The target is a bacterial MOSC domain-containing protein.

Target sequence: MASVTHLHLAPLHKAGLTEVTEVLAVEGAGLEGDRYLGTTRNVTVVAKGELDEAADRLGYPIPAGATRRNITVDADRLPRTTGALIHLGEAVLSVWRDCPPCERMYQTVGPGAREALEGRAGIAAQVVKGGLIRVGDPVRFEPDPGDM

Starting antibody Fv, numbered sequentially along each chain: VH: EVQLQESGPSLVKPSQTLSLTCSVTGDSVTSKARSWIRKFPGNKLEYMGYISFLGGTYYHPSLKSRISITRDTSKNQYYLQLNSVTTEDTATYYCASGTLIVWGAGTTVTVSS VL: DIVLTQSPATLSVTPGDSVSLSCRASQSVSTELHWYQQKSHESPRLLIKYASKLQSGIPSRFSGSGSGTDFTLSINSVETEDFGMYFCQQLYFPDMTFGGGTKLEIK

Every structure and outcome here comes from computational prediction, with nothing measured in a lab.

The first variant is heavy-chain F53W + light-chain Y50E. Phe53 in CDR-H2 rests on target Arg57, Leu58, Glu115 and Ala116, and Tyr50 in CDR-L2 on target Lys48 and Asp52. The variant is predicted to perform worse than the starting design, which remains the template. Trp53 misses Leu58, and heavy-chain Ala33 loses a backbone hydrogen bond to Arg57. Glu50 pairs with Lys48 but sits near Asp52, so repulsion may offset that gain.

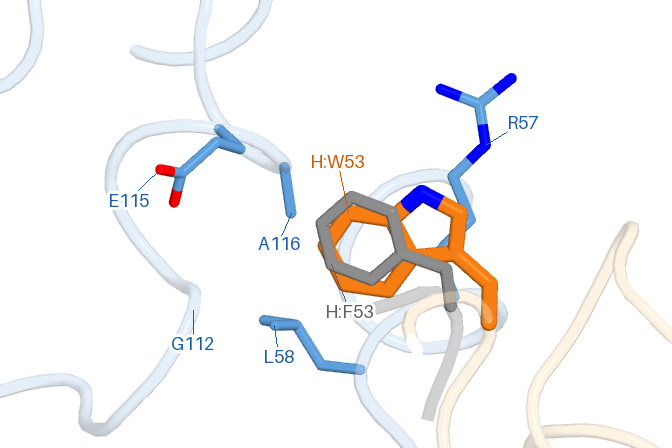
Heavy-chain F53W beside target Arg57, Leu58, Glu115 and Ala116, with the old side chain gray, the new one orange and the target's residues blue. In every panel, a dashed line is a polar contact in that particular model; some don't hold up in repeat predictions, and the text doesn't count them.

Next is heavy-chain A33Q + light-chain Y50N. Ala33 in CDR-H1 forms backbone hydrogen bonds with target Asp56 and Arg57, while Tyr50 covers target Lys48 and Asp52. These replacements make predicted binding far worse. The model cannot place the antibody reliably, leaving no contacts to show which change is responsible.

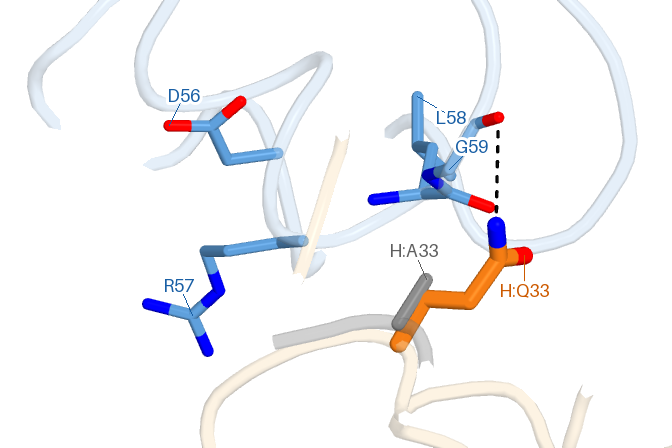
Heavy-chain A33Q near target Asp56, Arg57, Leu58 and Gly59.

Consider heavy-chain K32H + S52D. Lys32 leans on target Asp56, and Ser52 only grazes target Arg57 and Leu58. The pair is expected to weaken binding. His32 still meets Asp56, and Asp52 settles on Leu58 as heavy-chain Phe53 leaves it. Losing a positive charge near an aspartate could be costly, as could placing a carboxylate against a leucine.

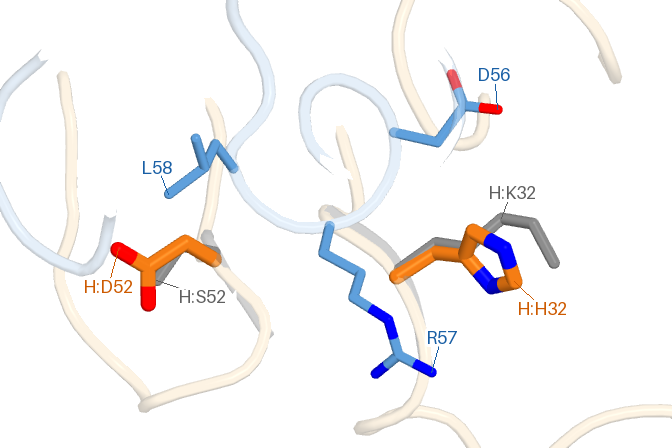
Heavy-chain K32H + S52D with target Asp56, Arg57 and Leu58.

Heavy-chain S52I + T99E changes the same serine along with Thr99 in CDR-H3, which touches target Ala55 and hydrogen-bonds to target Asp56 through both backbone and side chain. The variant is predicted to perform far worse than the template. No dependable pose emerges, though a glutamate facing Asp56 is a plausible liability.

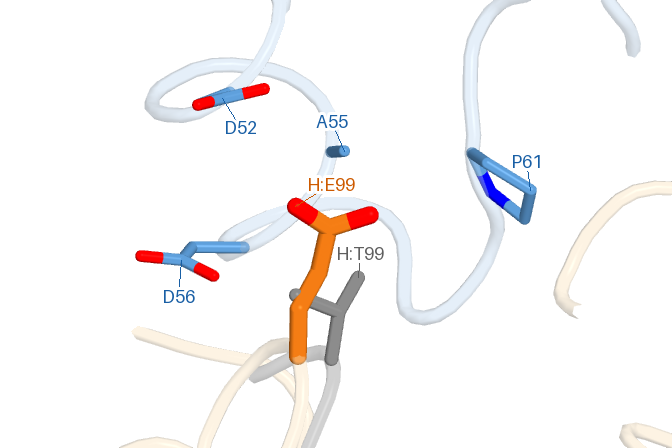
Heavy-chain T99E near target Asp52, Ala55, Asp56 and Pro61.

In light-chain K53T + Y92N, the original lysine skims target Asp74 and Asp76, and the tyrosine lies against target Pro63. Predicted binding is about the same, and the template is kept. Neither new residue holds a contact. Elsewhere, packing on target Tyr60 and Pro61 grows while a salt bridge to Lys48 and a contact with Leu58 disappear, so gains and losses may cancel.

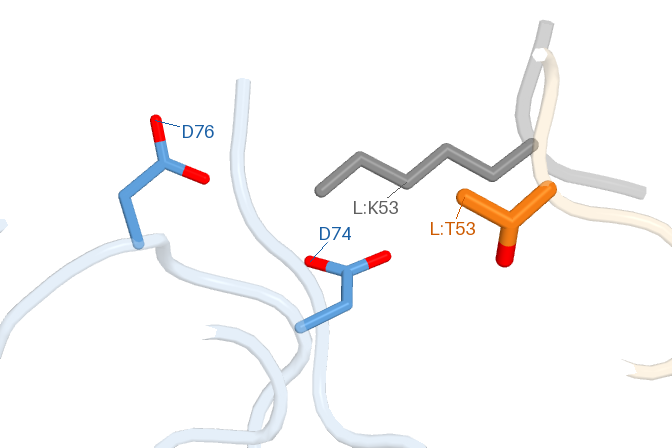
Light-chain K53T with target Asp74 and Asp76.

Take heavy-chain G56Y + light-chain P94K, in CDR-H2 and CDR-L3, where neither original residue consistently reaches the target. The pair is expected to improve binding and becomes the template. Tyr56 lies on target Pro111, Lys94 on target Tyr60, and heavy-chain Ser52 now rests on Leu58. Aromatic rings stack well on proline, and lysine's long stem suits a tyrosine face, so both may add useful surface.

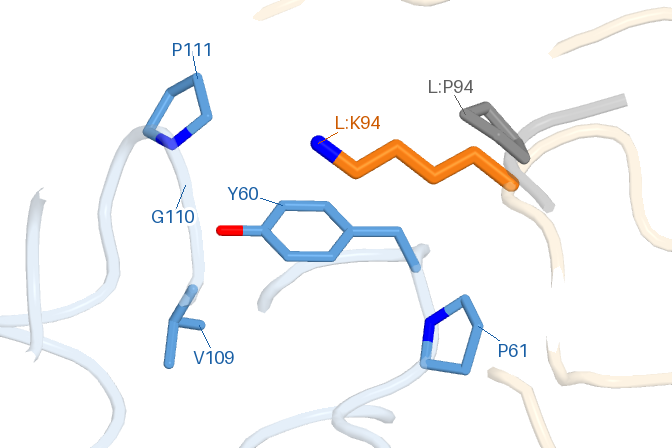
Light-chain P94K beside target Tyr60, Pro61 and Pro111.

Heavy-chain I101K + light-chain T31E + D95P alters three loops. Only Thr31, in CDR-L1, has even a glancing contact, with target His6. The variant is predicted to perform better than the template and takes its place. Glu31 hydrogen-bonds to His6, while Lys101 and Pro95 show no consistent contact in this model. Light-chain Glu32 gives up its salt bridge to target Lys48 and touches Pro61. The new hydrogen bond may help, as may a more positive charge near the target's acidic helix.

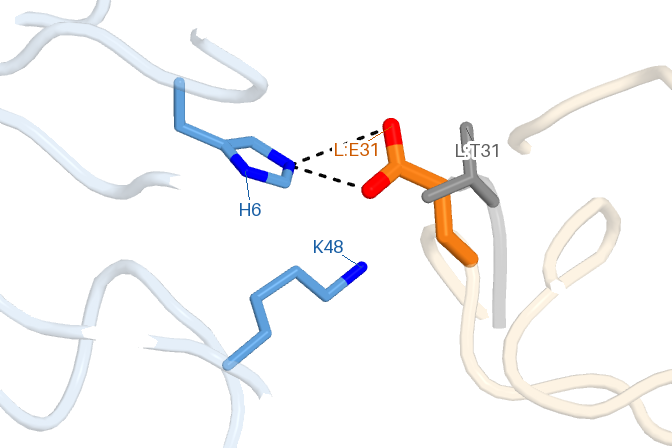
Light-chain T31E with target His6 and Lys48.

The next variant is heavy-chain L100Q + light-chain E32F. Leu100 has no stable contact, and Glu32 lies on target Pro61. The replacements strengthen predicted binding and are carried forward. Gln100 also stays clear of the target, but Phe32 spans Pro61, Ile62 and Pro63. A ring probably suits this nonpolar loop better than a carboxylate, although an indirect effect of Gln100 cannot be excluded.

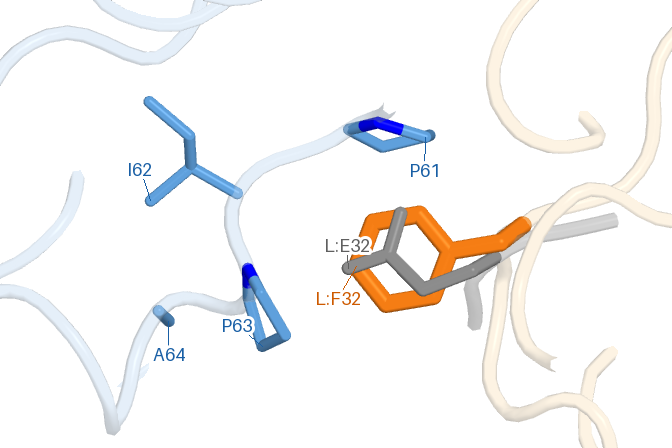
Light-chain E32F against target Pro61, Ile62 and Pro63.

Now consider heavy-chain T99S + light-chain K94L. In this template both original residues touch target Tyr60, and Thr99 retains its hold on Ala55 and Asp56. The pair is expected to weaken binding greatly. Ser99 only brushes Ala55 and Asp56, Leu94 has no lasting contact, and heavy-chain Tyr50 also leaves Tyr60. Threonine's methyl group may help seat its hydroxyl, and leucine may lack lysine's reach.

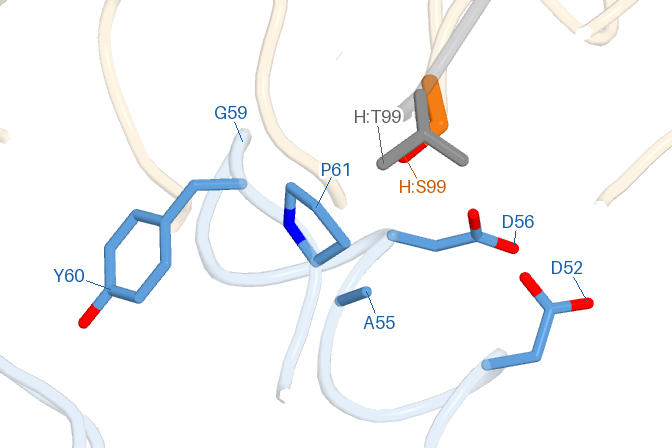
Heavy-chain T99S with target Ala55, Asp56 and Tyr60.

Heavy-chain A33Q + S52Q replaces the alanine bonded to the backbone of target Asp56 and Arg57 and the serine resting on target Leu58. The variant is predicted to perform worse than the template. Gln33 touches Leu58 and Gly59 but loses the Arg57 bond, while Gln52 keeps Leu58 and hydrogen-bonds to the backbone of target Pro111. Heavy-chain Tyr50 leaves Gly59 and light-chain Phe32 leaves Ile62, suggesting that the extra bulk disturbs the fit.

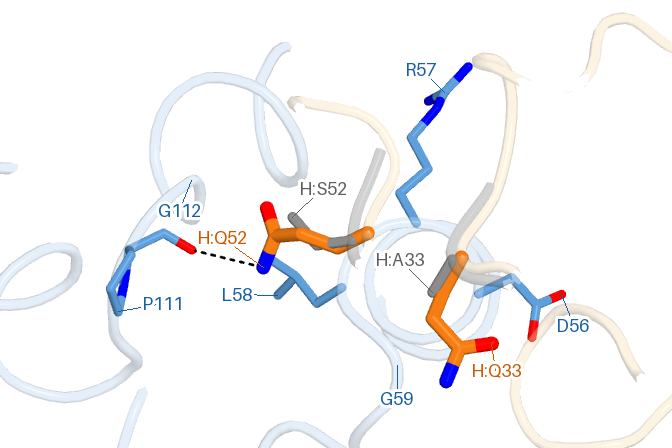
Heavy-chain A33Q + S52Q with target Asp56, Arg57, Leu58, Gly59 and Pro111.

In heavy-chain Y56D + T99D + light-chain E31D, the outgoing tyrosine covers target Pro111, the threonine bonds to target Asp56, and the glutamate now forms a salt bridge with target Lys48. Predicted binding becomes far worse. Light-chain Asp31 preserves its bridge, but the aspartate at heavy-chain 56 loses Pro111. Asp99 trades its hydrogen bonds for a close approach to a like charge, and heavy-chain Lys101 loses a bridge to target Asp52. Repulsion and lost packing probably both contribute.

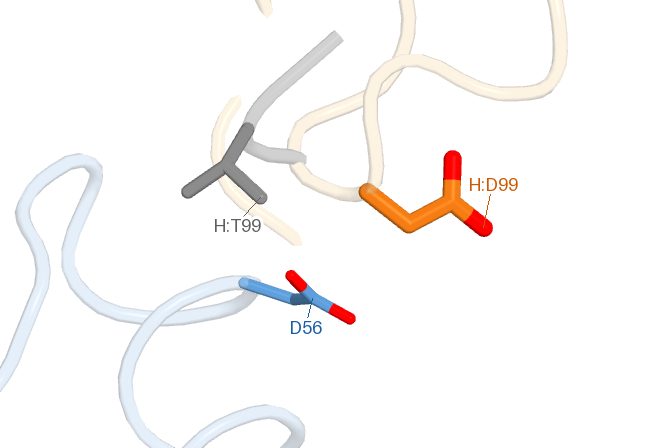
Heavy-chain T99D beside target Asp56, with the old binder laid onto the new pose.

Take heavy-chain Y50W + K101R + light-chain Y50F. Heavy-chain Tyr50 covers target Gly59 and Tyr60, Lys101 bridges target Asp52 and Asp56, and light-chain Tyr50 hydrogen-bonds to Asp52 while touching it and Pro61. The combination is expected to weaken binding. Trp50 keeps its packing and adds a bond to the Leu58 backbone, and Arg101 keeps both bridges. Phe50 lacks the hydroxyl for Asp52, and light-chain Phe32 loses Ile62. Either loss could matter, but the contacts give no clear answer.

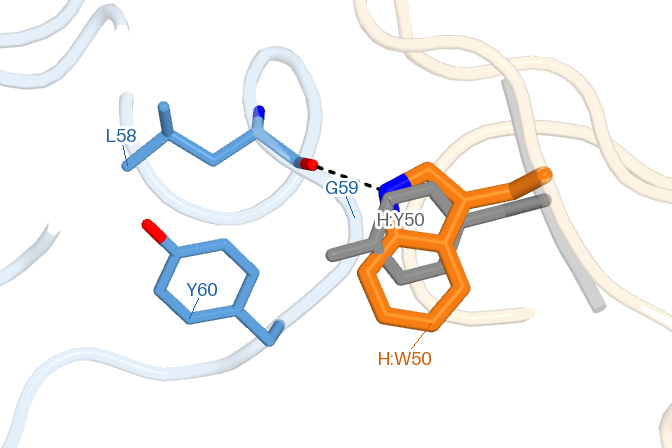
Heavy-chain Y50W with target Leu58, Gly59 and Tyr60.

Heavy-chain A33Q + Y50R pairs changes at the alanine bonded to target Asp56 and Arg57 and the tyrosine covering target Gly59 and Tyr60. The variant is predicted to perform worse than the template. Gln33 again reaches Leu58 and Gly59 but loses the Arg57 bond. Arg50 bonds to the Leu58 backbone and abandons the tyrosine's packing. Backbone pairing and a flat ring seem to suit this region better than long polar side chains.

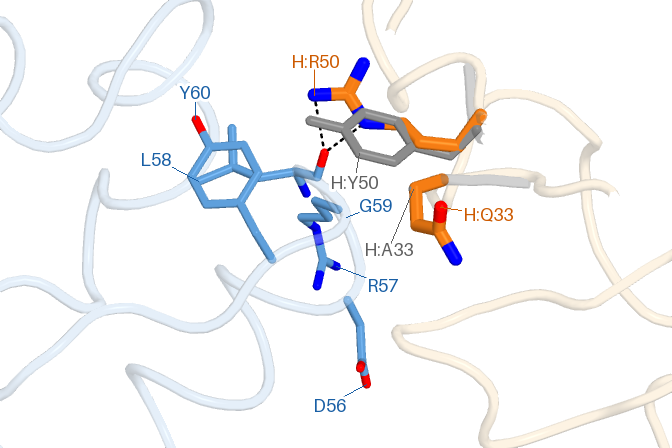
Heavy-chain A33Q + Y50R with target Asp56, Arg57, Leu58, Gly59 and Tyr60.

In heavy-chain L54V + G98T, the leucine rests on target Glu115 and the glycine lies at the fringe of target Asp56 and Gly59. The replacements make predicted binding far worse. Val54 keeps its contact and Thr98 holds none. Heavy-chain Thr99 loses its backbone bond to Asp56 and its contact with Tyr60, and Ala33 loses its bond to Arg57. A branched residue in place of glycine may distort CDR-H3.

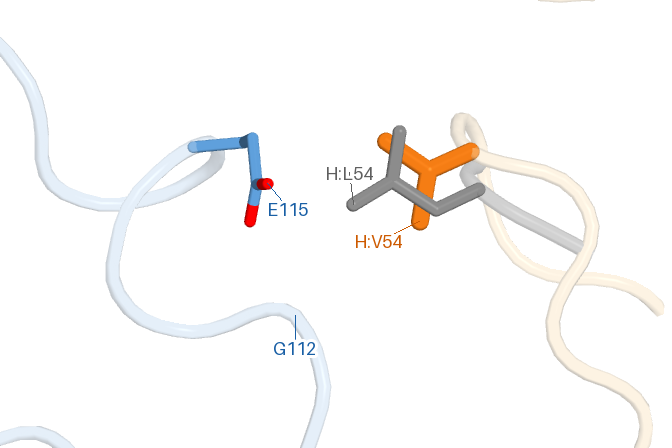
Heavy-chain L54V near target Gly112 and Glu115.

Consider heavy-chain Y56F + light-chain Y50R + L91E. Tyr56 lies on target Pro111, Tyr50 on target Asp52 and Pro61, and Leu91 on Pro61. The combination is expected to weaken binding, and the template stands. Phe56 only grazes target Gly112. Arg50 bridges target Asp52 and Asp74 but comes near Lys48, and Glu91 sets a charge against Pro61. Heavy-chain Tyr50 and Thr99 both leave Tyr60, so the new salt bridges apparently cannot repay the lost packing and awkwardly placed charges.

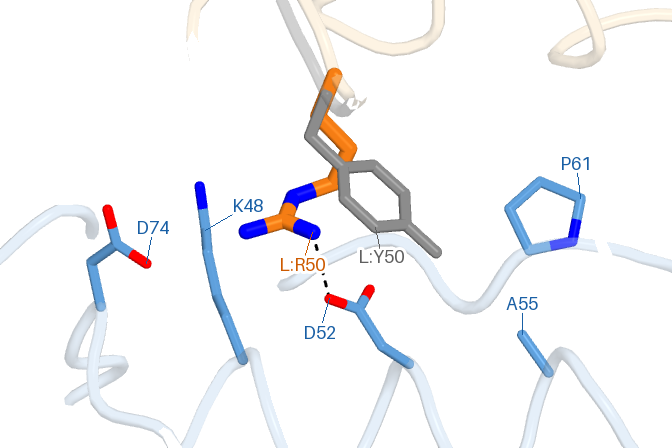
Light-chain Y50R among target Lys48, Asp52, Pro61 and Asp74.

The best design carries heavy-chain G56Y + L100Q + I101K and light-chain T31E + E32F + P94K + D95P. It is predicted to bind far better than the start, with a confidently modelled interface.

Final sequence: VH: EVQLQESGPSLVKPSQTLSLTCSVTGDSVTSKARSWIRKFPGNKLEYMGYISFLGYTYYHPSLKSRISITRDTSKNQYYLQLNSVTTEDTATYYCASGTQKVWGAGTTVTVSS VL: DIVLTQSPATLSVTPGDSVSLSCRASQSVSEFLHWYQQKSHESPRLLIKYASKLQSGIPSRFSGSGSGTDFTLSINSVETEDFGMYFCQQLYFKPMTFGGGTKLEIK

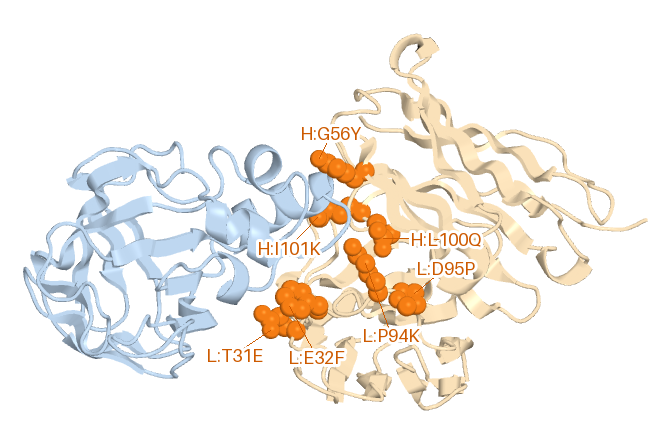
The whole final complex, with the target pale blue, the binder pale orange and the side chains that differ from the start as orange spheres.

The predictions favor a binder anchored on the target helix around Asp52, Asp56 and Arg57, though no replacement was tested alone. Heavy-chain Ala33 and Phe53 pair with its backbone, Thr99 hydrogen-bonds to Asp56, and Lys32 lies against that residue. Heavy-chain Lys101 and light-chain Lys49 and Tyr50 supply positive charge and a hydroxyl for the aspartates, while light-chain Glu31 meets target Lys48.

Beyond the helix, they favor rings and long carbon chains. The target loop from Gly59 to Pro63 takes heavy-chain Tyr50 and light-chain Phe32, Leu91 and Lys94. Target Pro111 takes heavy-chain Tyr56, and the surface at Glu115 and Ala116 takes heavy-chain Phe53 and Leu54.

The predictions argue for keeping heavy-chain 33, 52 and 98 small, and for preserving heavy-chain Thr99 and the tyrosine at position 50 of each chain. They disfavor carboxylates facing target Asp52 or Asp56, charges on the nonpolar loop, and extra polar contacts bought at the cost of existing packing or backbone bonds.